User: How does this starting minibinder sit on its target, a LytTR family transcriptional regulator from Parabacteroides?

The target sequence, possibly one domain of the protein: MNTKSESICHVKDGLFIRQKDFFRKYLYTDIQWIEVDGSYCEIHLMQGTKIIIIHSLTEMEQKLPSTIFVRIHRSYIVNMHKVDAFIGNILYVEKKQLPVSCPYSQQVSACFDILEETKSPFKYRKRKNKKDIPSTKEDNFHN

The starting binder, 66 residues long: SLYDEFMDLKNEIEEAGILTDEEAQAYFDRFQDLAERFNEEDDEEVRAALVPAADALDAYRKKKQQ

Predicted starting complex, target first:
């Protein structure tokens, strides 16, 4: 709630986590996903390492920038810039498959720009596009 | 064993009563040390002790936030 943000530096590229006597910076670009197991979270980093901290996923969601990290499941927050692929309700971050649960599906699908051909199996469609008109008969279903 | 160390941590926290910030931080630091060993040793049986130790620390942390 700082009305003078221009005069106060805010470090925006990472999270500082206490490690004994130090607070160590972890760049957001190094964080792949966060999963909860009971009362603790595992922060999964690049290179296959992880950090265990005692925080709820809700607390982590509030601390992390929503332009990068999106909650996809009661148990998972994902760095959406690290998603390599998706199939149905599964996001891929390198070798890890991360499930998207139903309450989060719409939010997650809105994060991606998707290019695909025509898909609608049975709905109102623009059948009368000039380039498509020769094949708008009932046995020539175009999307 | 790492299992026993997590259980000792849990029991100490639950029996401790009111802690200063410094005393509480020492327990969180000890948990972090044990968790790093858990990550390196990859022994999932230890998780059965890690979970309740984390629960005990989380309960303390939540009381302090109130």
């Amino acid at each position: 709630m700082n009305t003078k943000s221009e005069s106060i530096c805010h470090v925006k590229d990472g999270l500082f986590i206490r490690q004994k006597d130090f607070f160590r910076k972890y760049l957001y670009t190094d964080i792949q996903w966060i999963e909860v197991d009971g009362s603790y979270c595992e922060i999964h980093l690049m290179q296959g390492t992880k950090i265990i901290i005692i925080h709820s996923l809700t607390e982590m969601e509030q601390k992390l920038p929503s332009t990068i990290f999106v909650r996809i499941h009661r148990s998972y927050i994902v760095n959406m810039h690290k998603v390599d692929a998706f199939i149905g309700n599964i996001l891929y971050v390198e070798k890890k498959q991360l499930p998207v649960s139903c309450p989060y599906s719409q939010q997650v699908s809105a994060c991606f720009d998707i290019l695909e051909e025509t898909k609608s199996p049975f709905k109102y469609r623009k059948r009368k596009n000039k380039k498509d008109i020769p094949s708008t008969k009932e046995d020539n279903f175009h999307n | 064993s790492l299992y026993d160390e997590f259980m000792d941590l849990k029991n100490e926290i639950e029996e401790a009563g009111i802690l200063t910030d410094e005393e509480a931080q020492a327990y969180f630091d000890r948990f972090q040390d044990l968790a790093e060993r858990f990550n390196e040793e990859d022994d999932e049986e230890v998780r059965a002790a890690l979970v309740p130790a984390a629960d005990a620390l989380d309960a303390y942390r939540k009381k302090k936030q109130q």

Expert: Every structure and binding outcome here is a prediction from a modelled interface, not a measurement. The binder lays its second and third helices across the target's strands. In the middle, binder Phe31, Ala35 and Phe38 cover target Ile52, while binder Phe28, Phe31, Ala54, Leu57 and Asp58 gather around target Ile54. Binder Leu50 rests against target Tyr40.

Salt bridges border this nonpolar patch. Binder Asp29 and Asp33 pair with target Arg18 and Lys20 respectively, binder Arg47 with target Asp37 and Glu42, and binder Arg61 with target Glu59.

User: Does Ala35Ile strengthen the binder's hold on the target?

Expert: No, predicted binding gets much weaker. This second-helix position touches target Ile52 with either side chain, but binder Gln32 loses its hydrogen bond to the backbone of target Arg18 and its contact with target Gln19. The bulkier isoleucine may nudge the helix out of place.

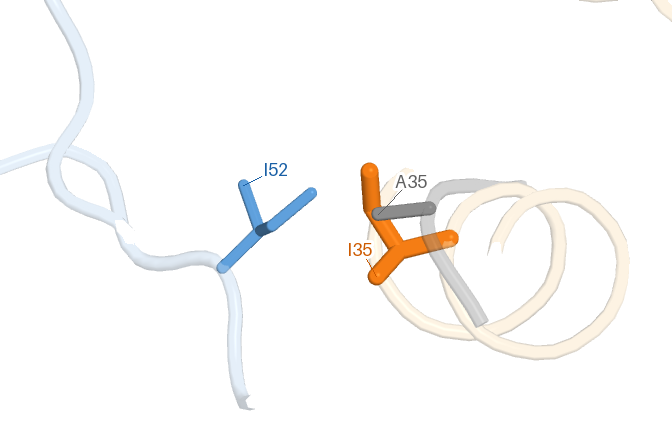
Ala35Ile beside target Ile52, with the old side chain gray, the new one orange and target residues blue. The close-ups each come from a single predicted structure, whose polar contacts are dashed; the text goes by what most predictions agree on, which may be fewer bonds.

User: If we introduce Asp29Glu, should we expect an improvement?

Expert: No, expect a large decline. Binder Asp29, in the second helix, forms a salt bridge with target Arg18, whereas glutamate finds no lasting partner. The charge is the same, so the pairing seems to depend on side-chain length. A new contact between binder Asn39 and target Ile52 does not compensate.

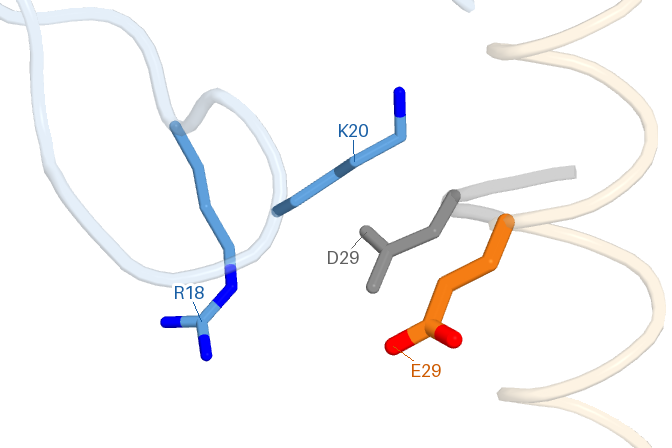
Asp29Glu with target Arg18 and Lys20.

User: What's Phe28Val likely to do to binding?

Expert: It is predicted to diminish it sharply. The phenylalanine reaches from the second helix to target Ile54, and valine appears too short to do so. Binder Ala54 also loses touch with that isoleucine, and binder Gln32 with target Gln19.

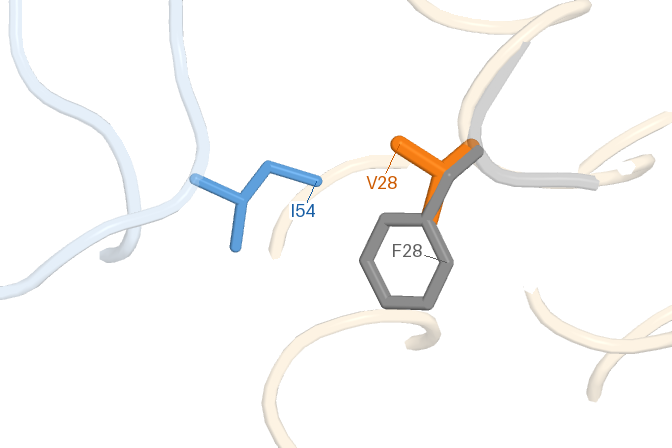
Phe28Val with target Ile54.

User: Would you class the Asp33Trp variant as affinity-enhancing, affinity-reducing or neutral?

Expert: Affinity-reducing, as modelled. The swap removes the second helix's salt bridge to target Lys20. Tryptophan has no charge to offer the lysine and, for all its size, settles against nothing on the target.

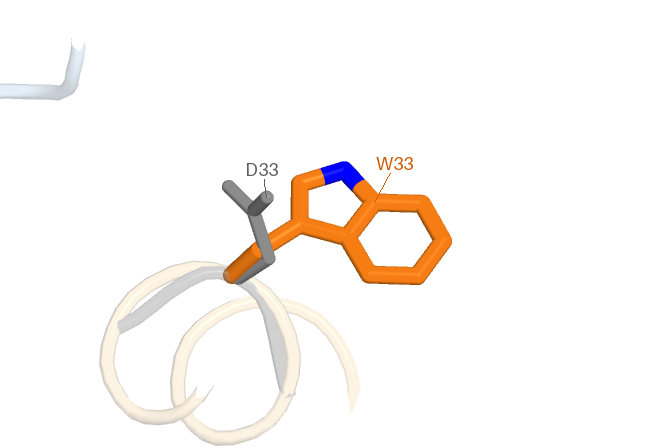
Asp33Trp, with the old binder laid onto the new pose and no target residue near enough to draw.

User: Does Asn39Ile leave binding unchanged?

Expert: Yes, predicted binding is about the same. Binder Asn39, in the second helix, touches target Lys50 and hydrogen-bonds to its backbone. Isoleucine gives up that bond but lies along target Lys50, Ile51 and Ile52.

Elsewhere, binder Asp55 gains a hydrogen bond to the backbone of target Ser39, and binder Arg61 trades its salt bridge with target Glu59 for packing against target Ile54. Gains and losses plausibly cancel, and the starting sequence remains the working design.

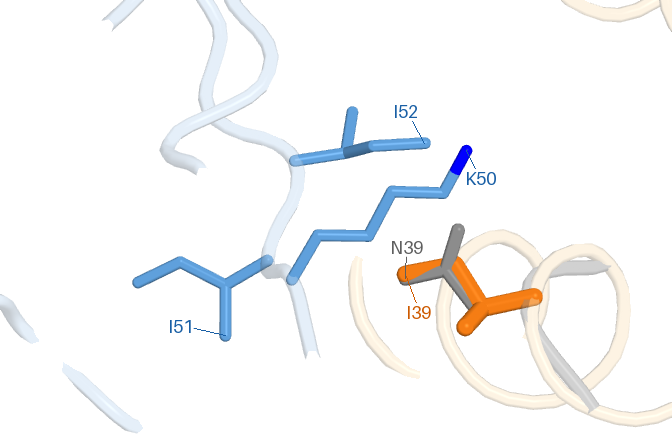
Asn39Ile with target Lys50, Ile51 and Ile52.

User: Does Asp58Tyr tighten the binder's grip?

Expert: Yes, it strengthens predicted binding. Tyrosine keeps this third-helix position's contacts with target Ser39 and Ile54 and extends to target His55. An aromatic ring probably suits the edge of the nonpolar patch better than a short, charged side chain.

Binder Lys62 takes over from Arg61 in pairing with target Glu59, and binder Asp55 gains a hydrogen bond to the backbone of target Ser39, though binder Ala54 leaves target Ile54. Asp58Tyr joins the working design.

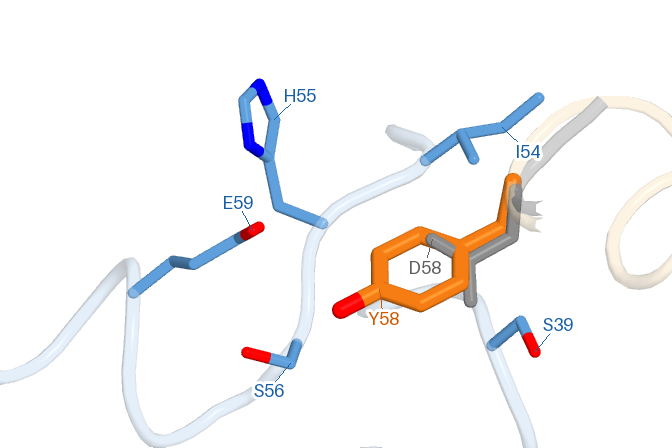
Asp58Tyr with target Ser39, Ile54, His55, Ser56 and Glu59.

User: If we add Gln32Tyr to that, should the binder improve?

Expert: No, expect no meaningful change. From the second helix, glutamine hydrogen-bonds to the backbone of target Arg18 and touches target Gln19. Tyrosine instead lies against target Ile53 and Ile54 and bonds to the latter's backbone. It looks like an even trade of anchoring points, and the working design keeps Gln32.

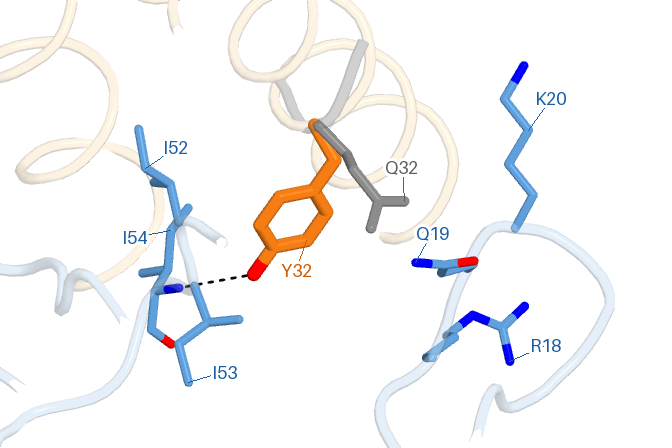
Gln32Tyr with target Arg18, Gln19, Lys20, Ile52, Ile53 and Ile54.

User: What's the likely effect of Ala16Gln?

Expert: It is expected to diminish binding. This position lies in a binder loop, where neither alanine nor glutamine keeps in touch with the target, so the contacts do not explain the decline.

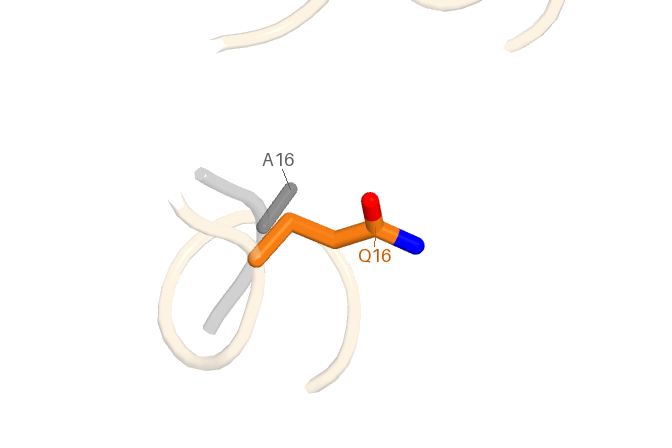
Ala16Gln, with no target residue close enough to show.

User: Is Phe31Met affinity-enhancing, affinity-reducing or neutral?

Expert: Strongly affinity-reducing in the prediction. Binder Phe31, in the second helix, spans target Ile52 and Ile54. The methionine variant cannot be placed reliably on the target, so its contacts are unknown. A flexible chain may be a poor substitute for a broad, rigid ring over those isoleucines.

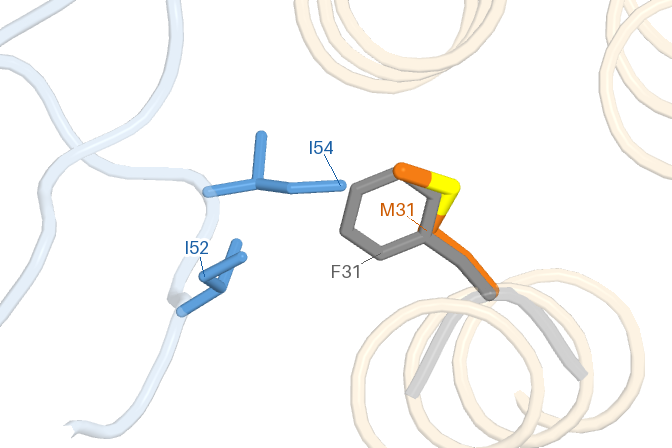
Phe31Met laid onto the earlier design's pose, with target Ile52 and Ile54.

User: Does binding stay the same with Leu57Ile?

Expert: No, computed binding drops steeply. Both side chains reach target Ile54 from the third helix, and binder Ala54 regains contact with that residue, but binder Phe28 loses it. Isoleucine branches closer to the backbone, which may disturb how the two helices fit around the target.

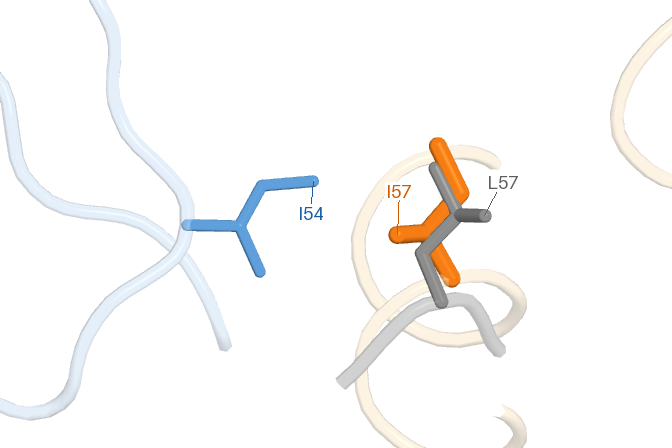
Leu57Ile with target Ile54.

User: Does Phe28Leu give the binder a firmer hold?

Expert: No, predicted binding gets weaker. Leucine only grazes target Ile54, where the ring sits against it. Binder Ala54 regains target Ile54 and binder Arg61 its salt bridge to target Glu59, without making up the difference. Taken with the valine variant, this suggests that position 28 needs reach as well as nonpolar character.

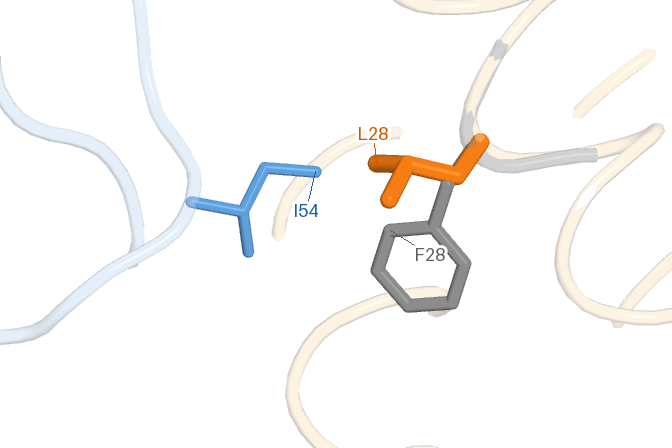
Phe28Leu with target Ile54.

User: Should we expect an improvement from Arg61Asn?

Expert: No, expect a decline. Binder Arg61 stretches from the third helix to hydrogen-bond with the backbone of target Ile54. Asparagine can also donate hydrogen bonds, but it makes no stable target contact, probably because it is too short.

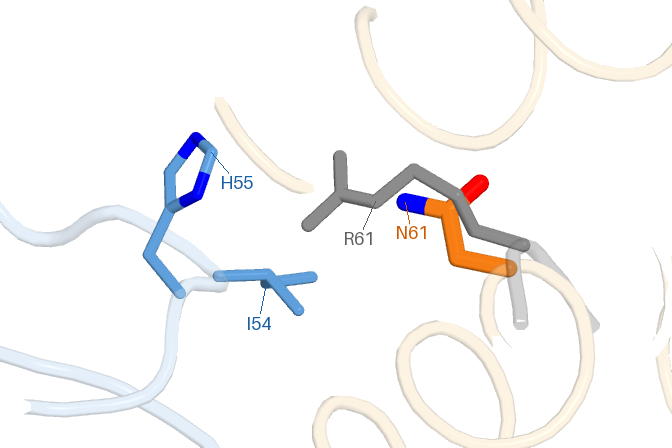
Arg61Asn with target Ile54 and His55.

User: What's Leu50Tyr likely to do?

Expert: It is predicted to diminish binding greatly. Binder Leu50, in the third helix, leans on the ring of target Tyr40. With tyrosine there is no trustworthy bound arrangement, so crowding by the larger, more polar side chain is only a possible explanation.

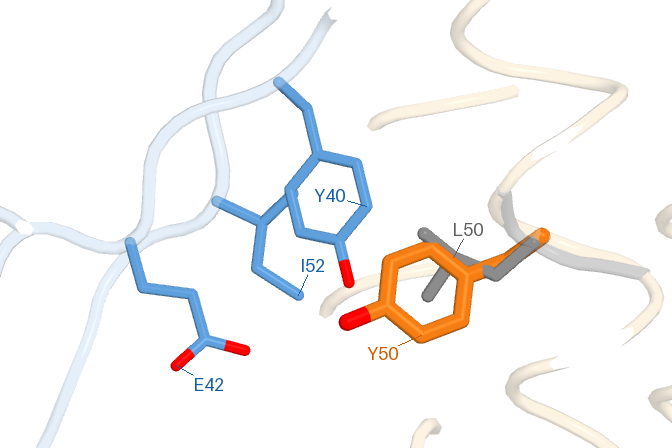
Leu50Tyr laid onto the earlier design's pose, with target Tyr40, Glu42 and Ile52.

User: How would you classify Val51Arg: enhancing, reducing or neutral?

Expert: Affinity-enhancing, as computed. Valine at this third-helix position merely brushes target Asp37 and Tyr40. Arginine lies against both and forms a salt bridge with the aspartate, which binder Arg47 gives up. The benefit plausibly comes from a long side chain that supplies packing and a complementary charge together. The working design now carries Val51Arg alongside Asp58Tyr.

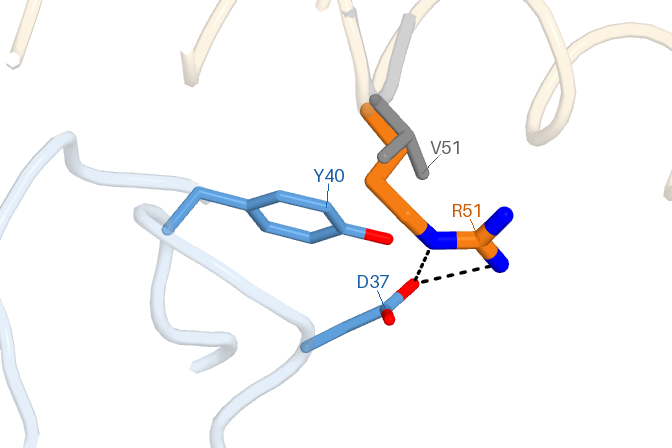
Val51Arg with target Asp37 and Tyr40.

User: Does Arg51Tyr leave binding where it is?

Expert: No, predicted binding falls a long way. Tyrosine touches target Gly38 in place of Asp37 and Tyr40, and it cannot form the salt bridge. Binder Arg47 pairs with target Asp37 again, but binder Tyr58 loses its packing against target His55 and Glu59. Bulk alone does not seem to serve here, and Arg51 stays.

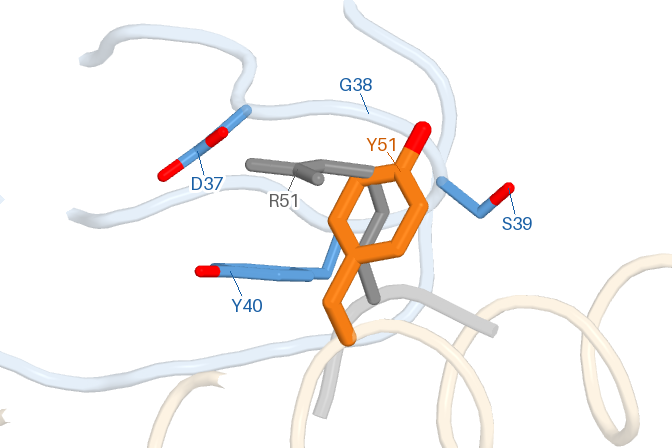
Arg51Tyr with target Asp37, Gly38, Ser39 and Tyr40.

User: With binder Arg51 in place, does Arg61Asn strengthen the hold?

Expert: No, modelled binding gets weaker again. The hydrogen bond to the backbone of target Ile54 disappears, and asparagine finds no replacement. Binder Arg51 also loses its packing against target Asp37, binder Asp55 its bond to the backbone of target Ser39, and binder Tyr58 its hydrogen bond to target Glu59. Arg61 may therefore help seat the third helix as a whole.

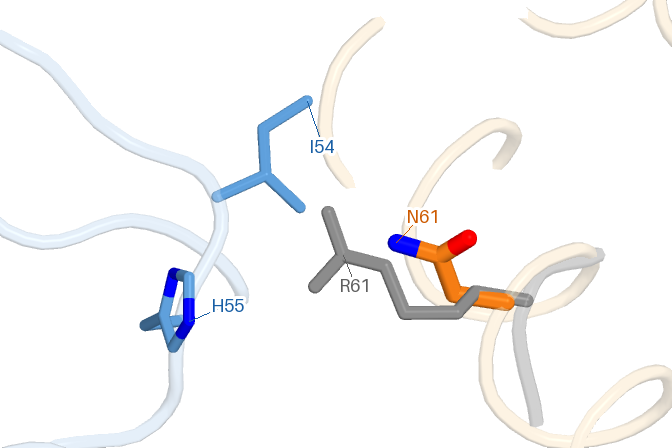
Arg61Asn in the binder carrying Arg51, with target Ile54 and His55.

User: Which design comes out best overall?

Expert: The Val51Arg/Asp58Tyr variant, which has a confidently modelled interface and is predicted to bind far better than the start.

Its sequence: SLYDEFMDLKNEIEEAGILTDEEAQAYFDRFQDLAERFNEEDDEEVRAALRPAADALYAYRKKKQQ

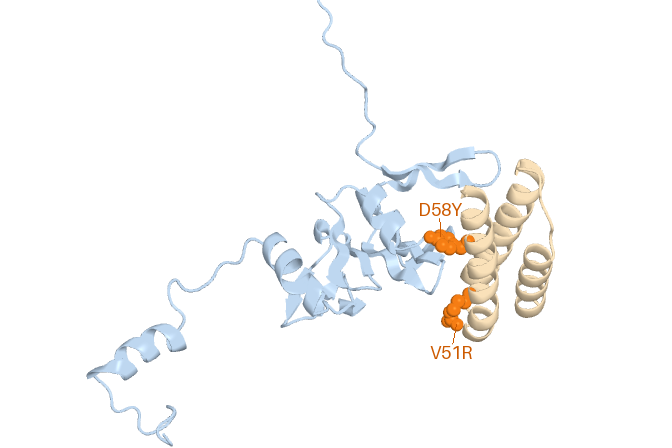
The whole final complex, with the target pale blue, the binder pale orange and the Val51Arg/Asp58Tyr side chains as orange spheres.

User: What does this target want from a binder?

Expert: The predictions favor a closely fitted nonpolar center over target Ile52, Ile54 and Tyr40. On the binder, that means aromatic rings at 28 and 31, a small side chain at 35, and leucines at 50 and 57.

Around that center, they favor side chains with suitable reach and chemistry: binder Arg51 for target Asp37 and Tyr40, binder Tyr58 for target His55 and Glu59, and binder Arg61 for the backbone of target Ile54. Aspartates at binder 29 and 33 suit the basic stretch around target Arg18 and Lys20. Binder positions 32 and 39 are more forgiving, accepting tyrosine and isoleucine respectively without a predicted gain.

The predictions argue against shrinking the central rings, adding bulk at 35 or 50, putting an aromatic residue at 33 or 51, shortening Arg61, or placing glutamine at loop position 16. Even swaps as conservative as Asp29Glu and Leu57Ile are computed to be costly. Both predicted gains come from the third helix, where a longer side chain reaches more of the target's surface beside the nonpolar center.